The target is 4-carboxymuconolactone decarboxylase from Streptomyces. The site in question is a mostly helical surface where aromatic side chains lie among polar and charged ones.

Target sequence: MSTHPTTEPGSAPDRAGPGDHAGPAAGTGRSDRGSDQGSDWSADWSALTRDIVFDRIWSRPGLTTRERRLVTVALLAASGEEPAARFHLRAGLDEGIDADDFYELVAHTAVYAGWATGGRGIGWLRSVVAGSEVDR

The starting design is a 93-residue minibinder: MSEEDKKLVEEIEKLVDELEKEVKENDAPLGLLSKEALELMIQLMAKFNKAKNNPEIKKKIAGKLEKIAKLLEKSKDIDAQMFVRFVLKFLGR

The binder meets the target mainly through helices 2 and 4 and the loop leading into helix 4. Every structure and outcome here reflects how a prediction model sees the interface, and none was measured in a lab.

## Mutant 1: A46L

The binder's Ala46, on helix 2, only grazes target Arg90. Leucine here is predicted to impair binding. The mutant has no reliable placement on the target, so crowding by the larger side chain is only a guess.

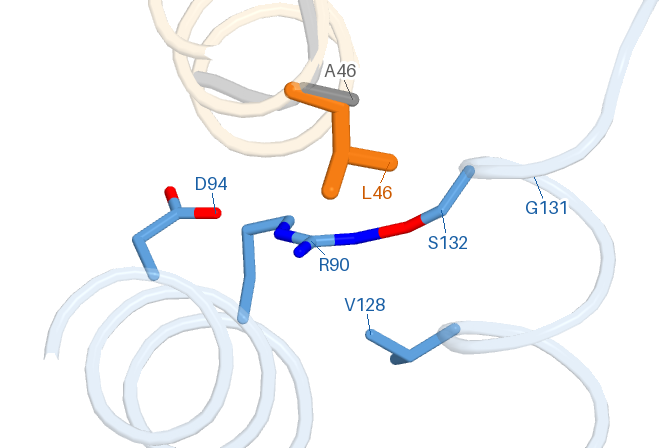
A46L overlaid on the earlier pose near target Arg90 and Asp94, with the old side chain gray, the new one orange and target residues blue. Dashes in these pictures mark polar contacts in a single prediction; the text counts only contacts that most of the models share.

## Mutant 2: M41F

Met41, also on binder helix 2, rests against target Phe87. Phenylalanine comes out behind in the prediction, with no trustworthy pose. A rigid ring may fit less easily there than flexible methionine.

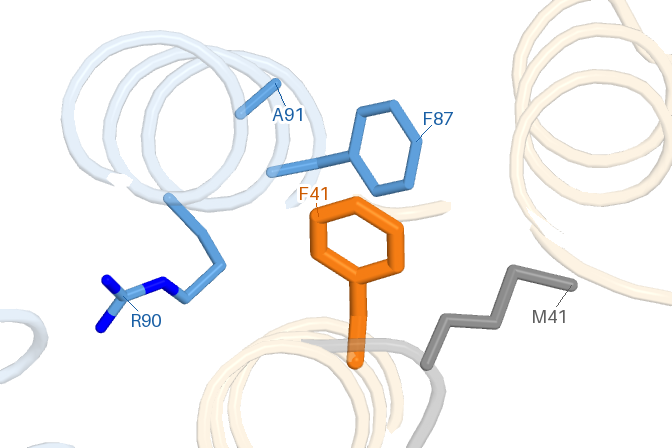
M41F superimposed on the earlier pose, with target Phe87, Arg90 and Ala91.

## Mutant 3: D79E

On binder helix 4, Asp79 touches target Phe87 and hydrogen-bonds to His88. Lengthening it to glutamate is predicted to improve binding greatly, making this the best design so far.

Glu79 keeps those contacts and also packs against target Ala84 and His88. The pose shifts: binder Met82 reaches His88, while binder Lys76 loses a backbone hydrogen bond to target Ser46. The extra methylene probably lets the acid keep its polar partner while the helix sits more snugly.

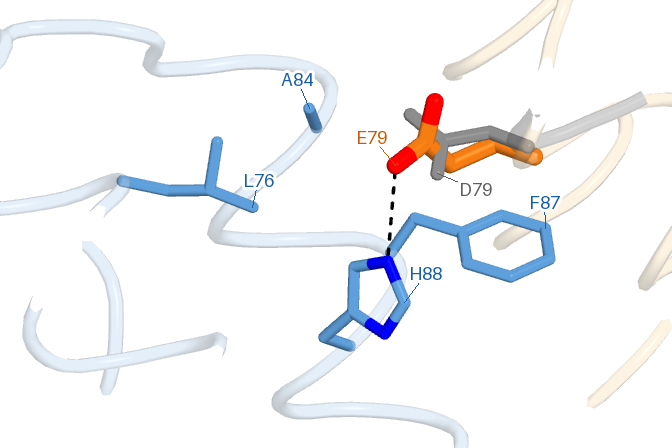
D79E beside target Ala84, Phe87 and His88.

## Mutant 4: I42W

Ile42 of binder helix 2 nestles against target Arg86, Phe87 and Arg90. The calculation strongly disfavors tryptophan. No dependable pose emerges, but the double ring is plausibly too big for this space.

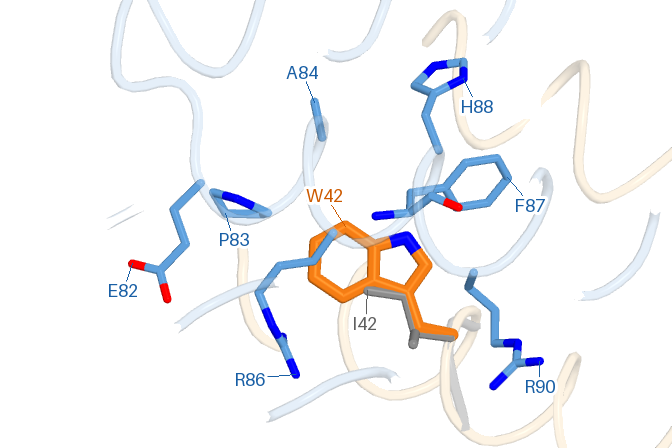
I42W laid over the earlier pose, among target Arg86, Phe87 and Arg90.

## Mutant 5: E79L

Leucine replaces binder Glu79, which contacts target Ala84 and Phe87 and hydrogen-bonds to His88. This is predicted to be very harmful, and the binder's placement becomes uncertain. Leucine's side chain cannot hydrogen-bond, which may explain the cost.

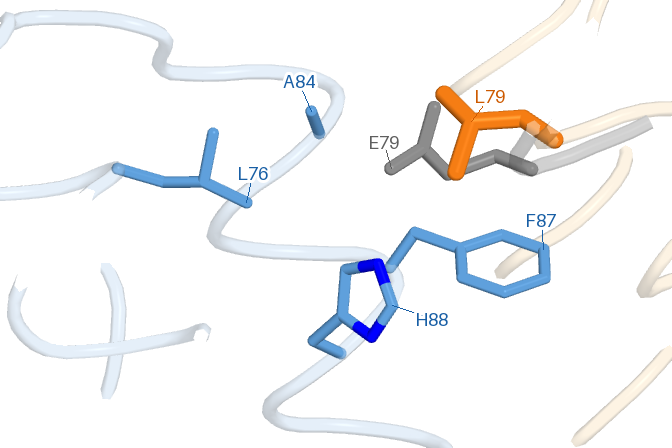
E79L on the earlier pose, near target Ala84, Phe87 and His88.

## Mutant 6: E39D and K76G

Binder Glu39, on helix 2, forms a salt bridge with target Arg86, and binder Lys76, in the loop, leans on target Trp45. Together the edits are predicted to be helpful, and both join D79E in the best design so far.

Asp39 retains the bridge, and Gly76 makes a backbone hydrogen bond to target Thr49. Binder Leu30 also picks up contacts with target Ser42 and Trp45. Glycine may let the loop settle closer, though this pair alone cannot assign credit.

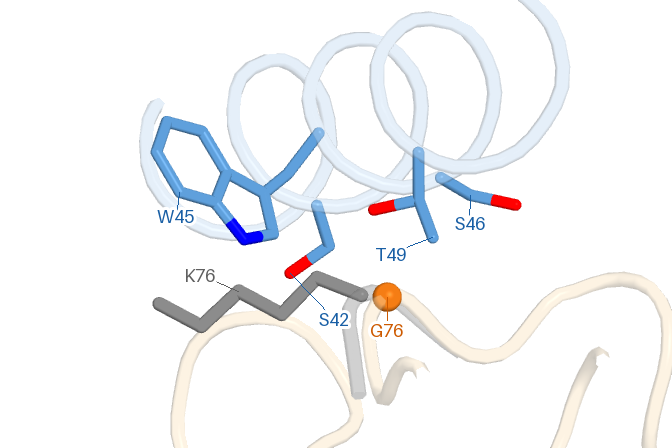
K76G with target Ser42, Trp45, Ser46 and Thr49.

## Mutant 7: G76K

Binder Gly76, whose backbone bonds to target Thr49, returns to lysine while Asp39 stays. The mutant comes out far behind in the prediction. Lys76 trades that bond for packing against target Trp45, and binder Leu30 loses its contacts. This isolates glycine as important, probably for its small size or backbone freedom.

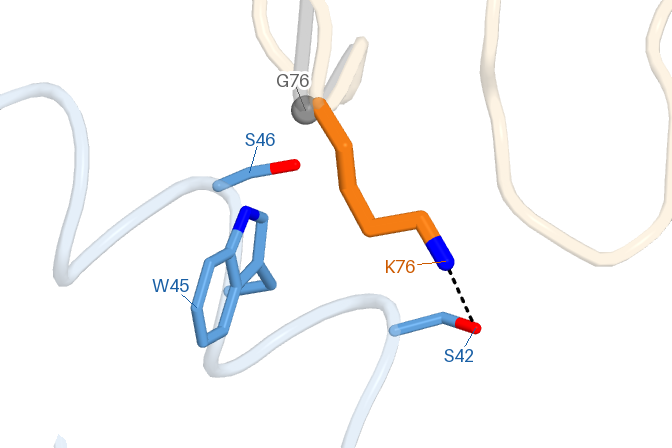
G76K near target Ser42, Trp45 and Ser46, with the old binder overlaid on the new pose.

## Mutant 8: S75Y and F86R

In the binder, loop residue Ser75 makes a backbone hydrogen bond to target Ser46, and Phe86 of helix 4 lies against target Phe87 and Ala91. The pair of edits is predicted to destabilize the complex.

Tyr75 hardly reaches Ser46. The binder's new Arg86 forms salt bridges with target Asp94 and Glu95, but leaves Phe87 and sits near the like-charged target Arg69. Either edit could be responsible.

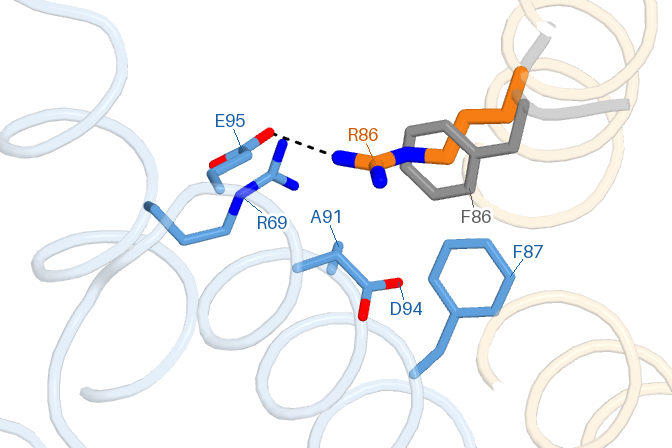
F86R among target Arg69, Ala91, Asp94 and Glu95.

## Mutant 9: L30S

Leu30, in another binder loop, touches target Trp41 and Trp45 and makes a backbone hydrogen bond to Ser42. Serine is predicted to be harmless, but is not carried forward. It has no lasting target contact, suggesting that leucine's contacts contribute little.

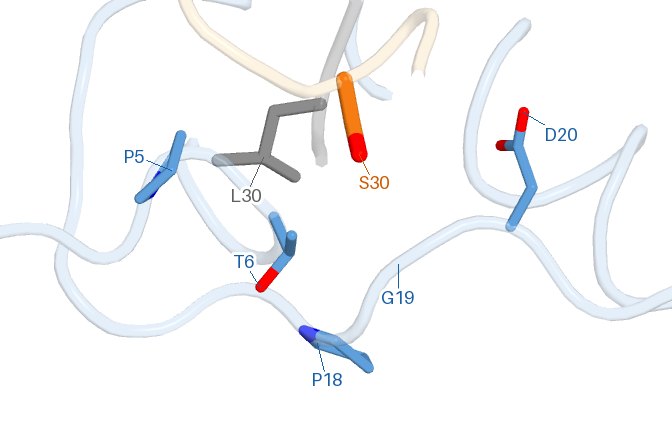
L30S with target Pro5, Thr6 and Pro18, the old binder superimposed on the new pose.

## Mutant 10: G76K and Q81Y

These edits replace binder Gly76, bonded to target Thr49, and Gln81 of helix 4, which hydrogen-bonds to target Ser46 and touches Phe54. The combination is heavily disfavored by the calculation and yields no credible pose. G76K is costly enough alone that tyrosine's effect cannot be judged.

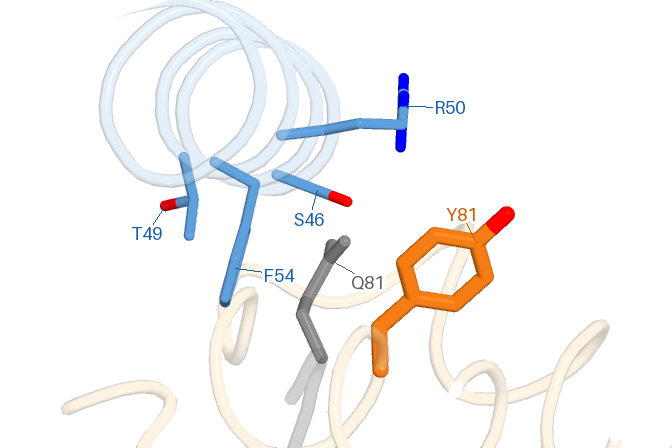
Q81Y placed on the earlier pose, beside target Ser46, Thr49, Arg50 and Phe54.

## Mutant 11: I78F

Ile78, early in binder helix 4, sits against target Val53. Swapping in phenylalanine is predicted to be harmful. The ring touches target Thr49 as well as Val53, but binder Gly76 loses its bond to Thr49, so the added bulk may displace the loop.

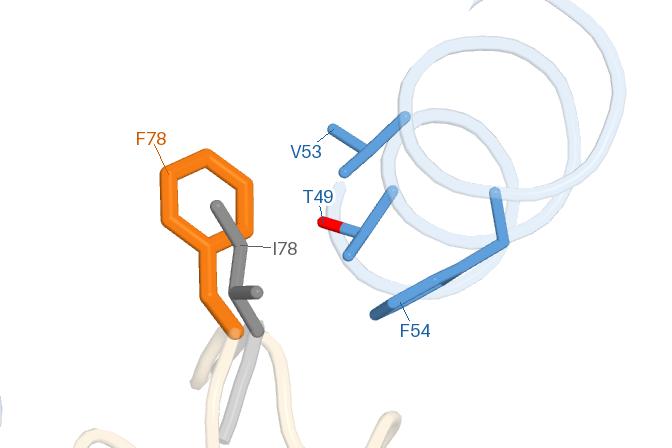
I78F next to target Thr49, Val53 and Phe54.

## Mutant 12: E79Y and Q81V

Binder Glu79 and Gln81 hydrogen-bond to target His88 and Ser46, respectively. Replacing both is predicted to impair binding severely.

Tyr79 keeps glutamate's partners, including the His88 bond, but carries no charge. Val81 packs against target Ser46, Thr49, Arg50 and Phe54 without hydrogen bonding. The binder's Gly76 bond also disappears, along with some packing by its Met82 and Phe86. Either edit might unseat helix 4.

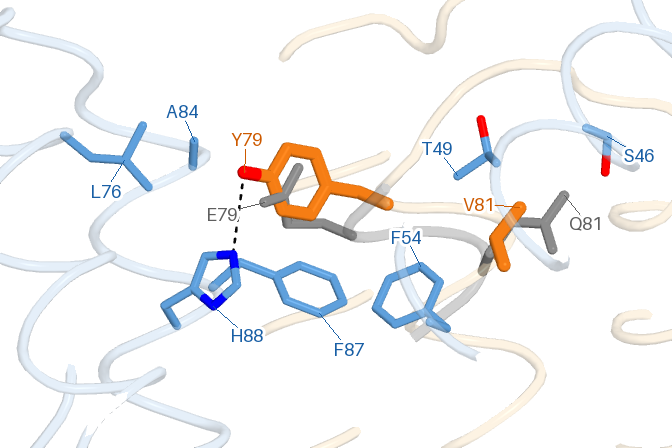
E79Y and Q81V with target Ser46, Phe54, Phe87 and His88.

## Mutant 13: L38T

Leu38, on binder helix 2, contacts target Pro83. Threonine comes out ahead in the prediction and is kept in the best design so far. It touches the same proline, so the contacts do not explain the gain. A smaller, more polar side chain may simply suit this spot.

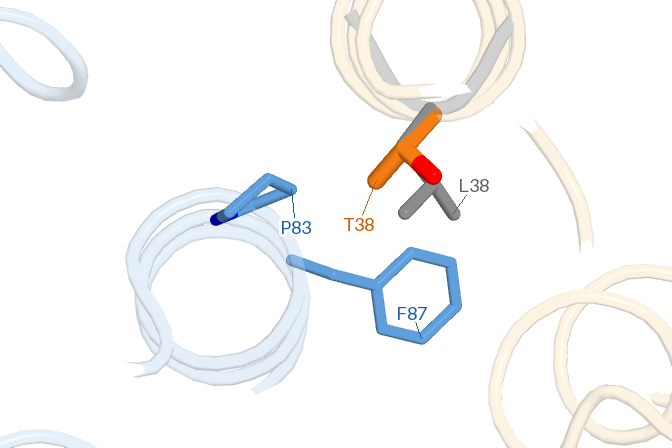
L38T near target Pro83 and Phe87.

## Mutant 14: I42S

Binder Ile42, lying against target Arg86, Phe87 and Arg90, shrinks to serine. The edit is predicted to destabilize the complex greatly. Of those partners only Arg90 remains, and binder Gln81 loses its hydrogen bonding to target Ser46. Together with I42W, this suggests the position needs a medium-sized hydrophobic residue.

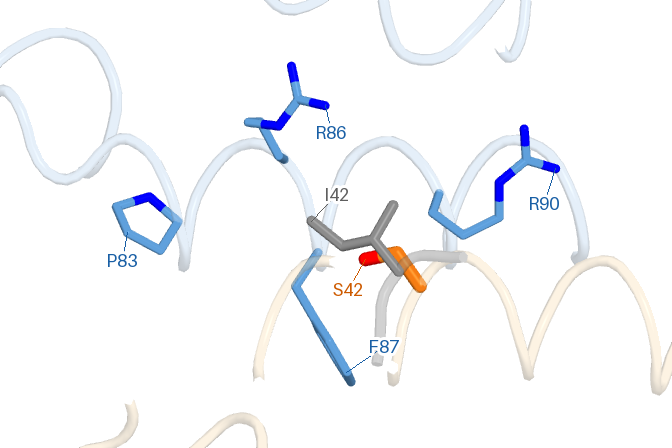
I42S beside target Arg86, Phe87 and Arg90.

## Mutant 15: G76K and E79D

Binder Gly76 and Glu79, bonded to target Thr49 and His88 respectively, revert to their starting residues. The prediction puts this mutant far behind. Lys76 touches target Ser42 and Trp45 instead, while Asp79 still bonds to His88 but no longer packs against it. Given the earlier single edits, both probably contribute.

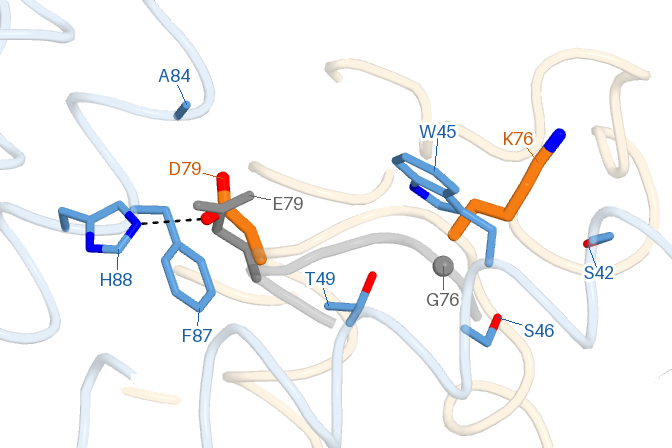
E79D and G76K with target Trp45, Thr49, Phe87 and His88.

## Mutant 16: K50R and F83W

Lys50 on binder helix 2 touches target Asp135 and hydrogen-bonds to its backbone, while Phe83 on helix 4 meets target Phe87. The edits are predicted to be about neutral together and are not kept. The binder's Arg50 finds no steady partner, and its Trp83 stays on Phe87. Both positions seem tolerant, unless opposing effects cancel.

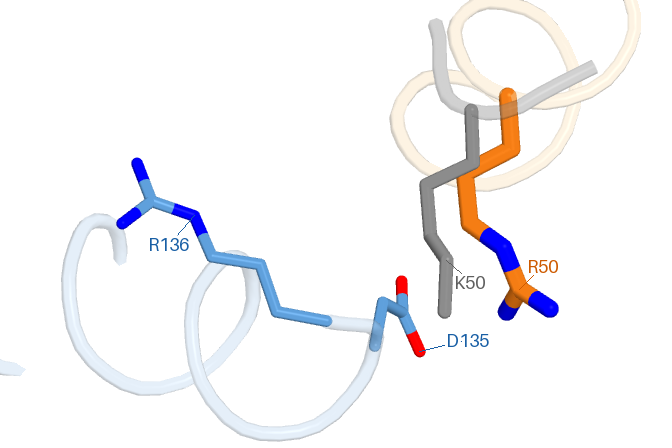
K50R near target Asp135 and Arg136.

## Mutant 17: D39K and M45I

On binder helix 2, Asp39 pairs with target Arg86, and Met45 lies across target Phe87, Arg90 and Ala91. The calculation sharply disfavors these edits and gives no reliable pose. Lysine could repel Arg86, and branched isoleucine may lack methionine's reach, but the effects cannot be separated.

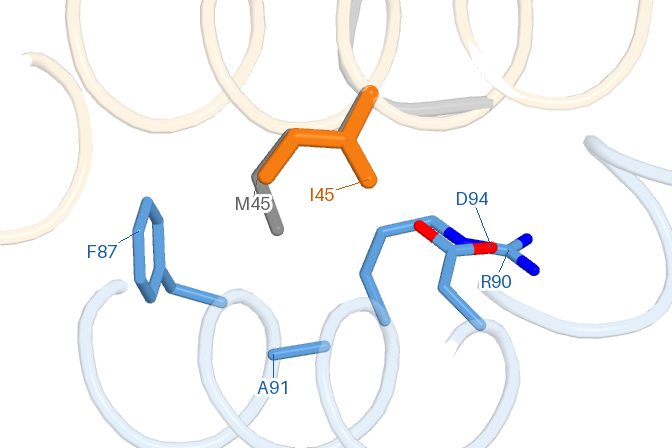
M45I overlaid on the earlier pose, with target Phe87, Arg90 and Ala91.

## What this target wants

The best design overall is mutant 13, carrying L38T, E39D, K76G and D79E. It comes out far ahead of the start in the prediction, with a confidently modelled interface.

Final sequence: MSEEDKKLVEEIEKLVDELEKEVKENDAPLGLLSKEATDLMIQLMAKFNKAKNNPEIKKKIAGKLEKIAKLLEKSGDIEAQMFVRFVLKFLGR

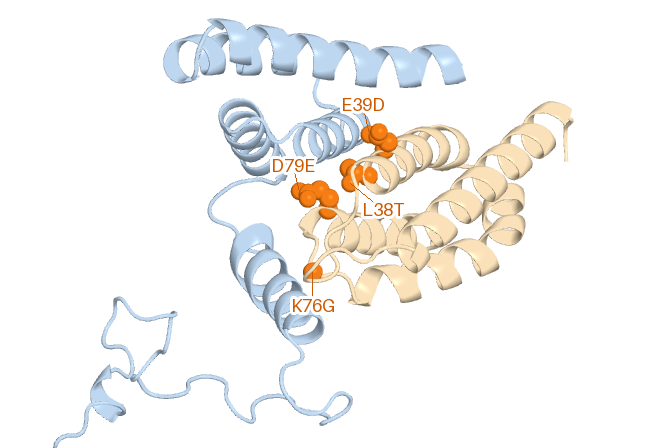
The final complex, with the target pale blue, the binder pale orange and side chains that differ from the start as orange spheres.

The predictions favor a binder that surrounds target Phe87 with hydrophobic side chains, here Met41, Ile42, Met45, Met82, Phe83 and Phe86. The clearest preferences are for medium-sized isoleucine at binder position 42, glutamate at 79 to pack against and hydrogen-bond to target His88, and glycine at 76 for the backbone bond to target Thr49. Threonine is preferred to leucine at 38. An acid at 39 facing target Arg86 and glutamine at 81 facing target Ser46 are sensible to retain, though neither was edited alone.

The calculations disfavor extra bulk at binder positions 41, 42, 46 and 78, serine at 42, lysine at 76, and a shorter or nonpolar side chain at 79. Positions 30, 50 and 83 appear more forgiving.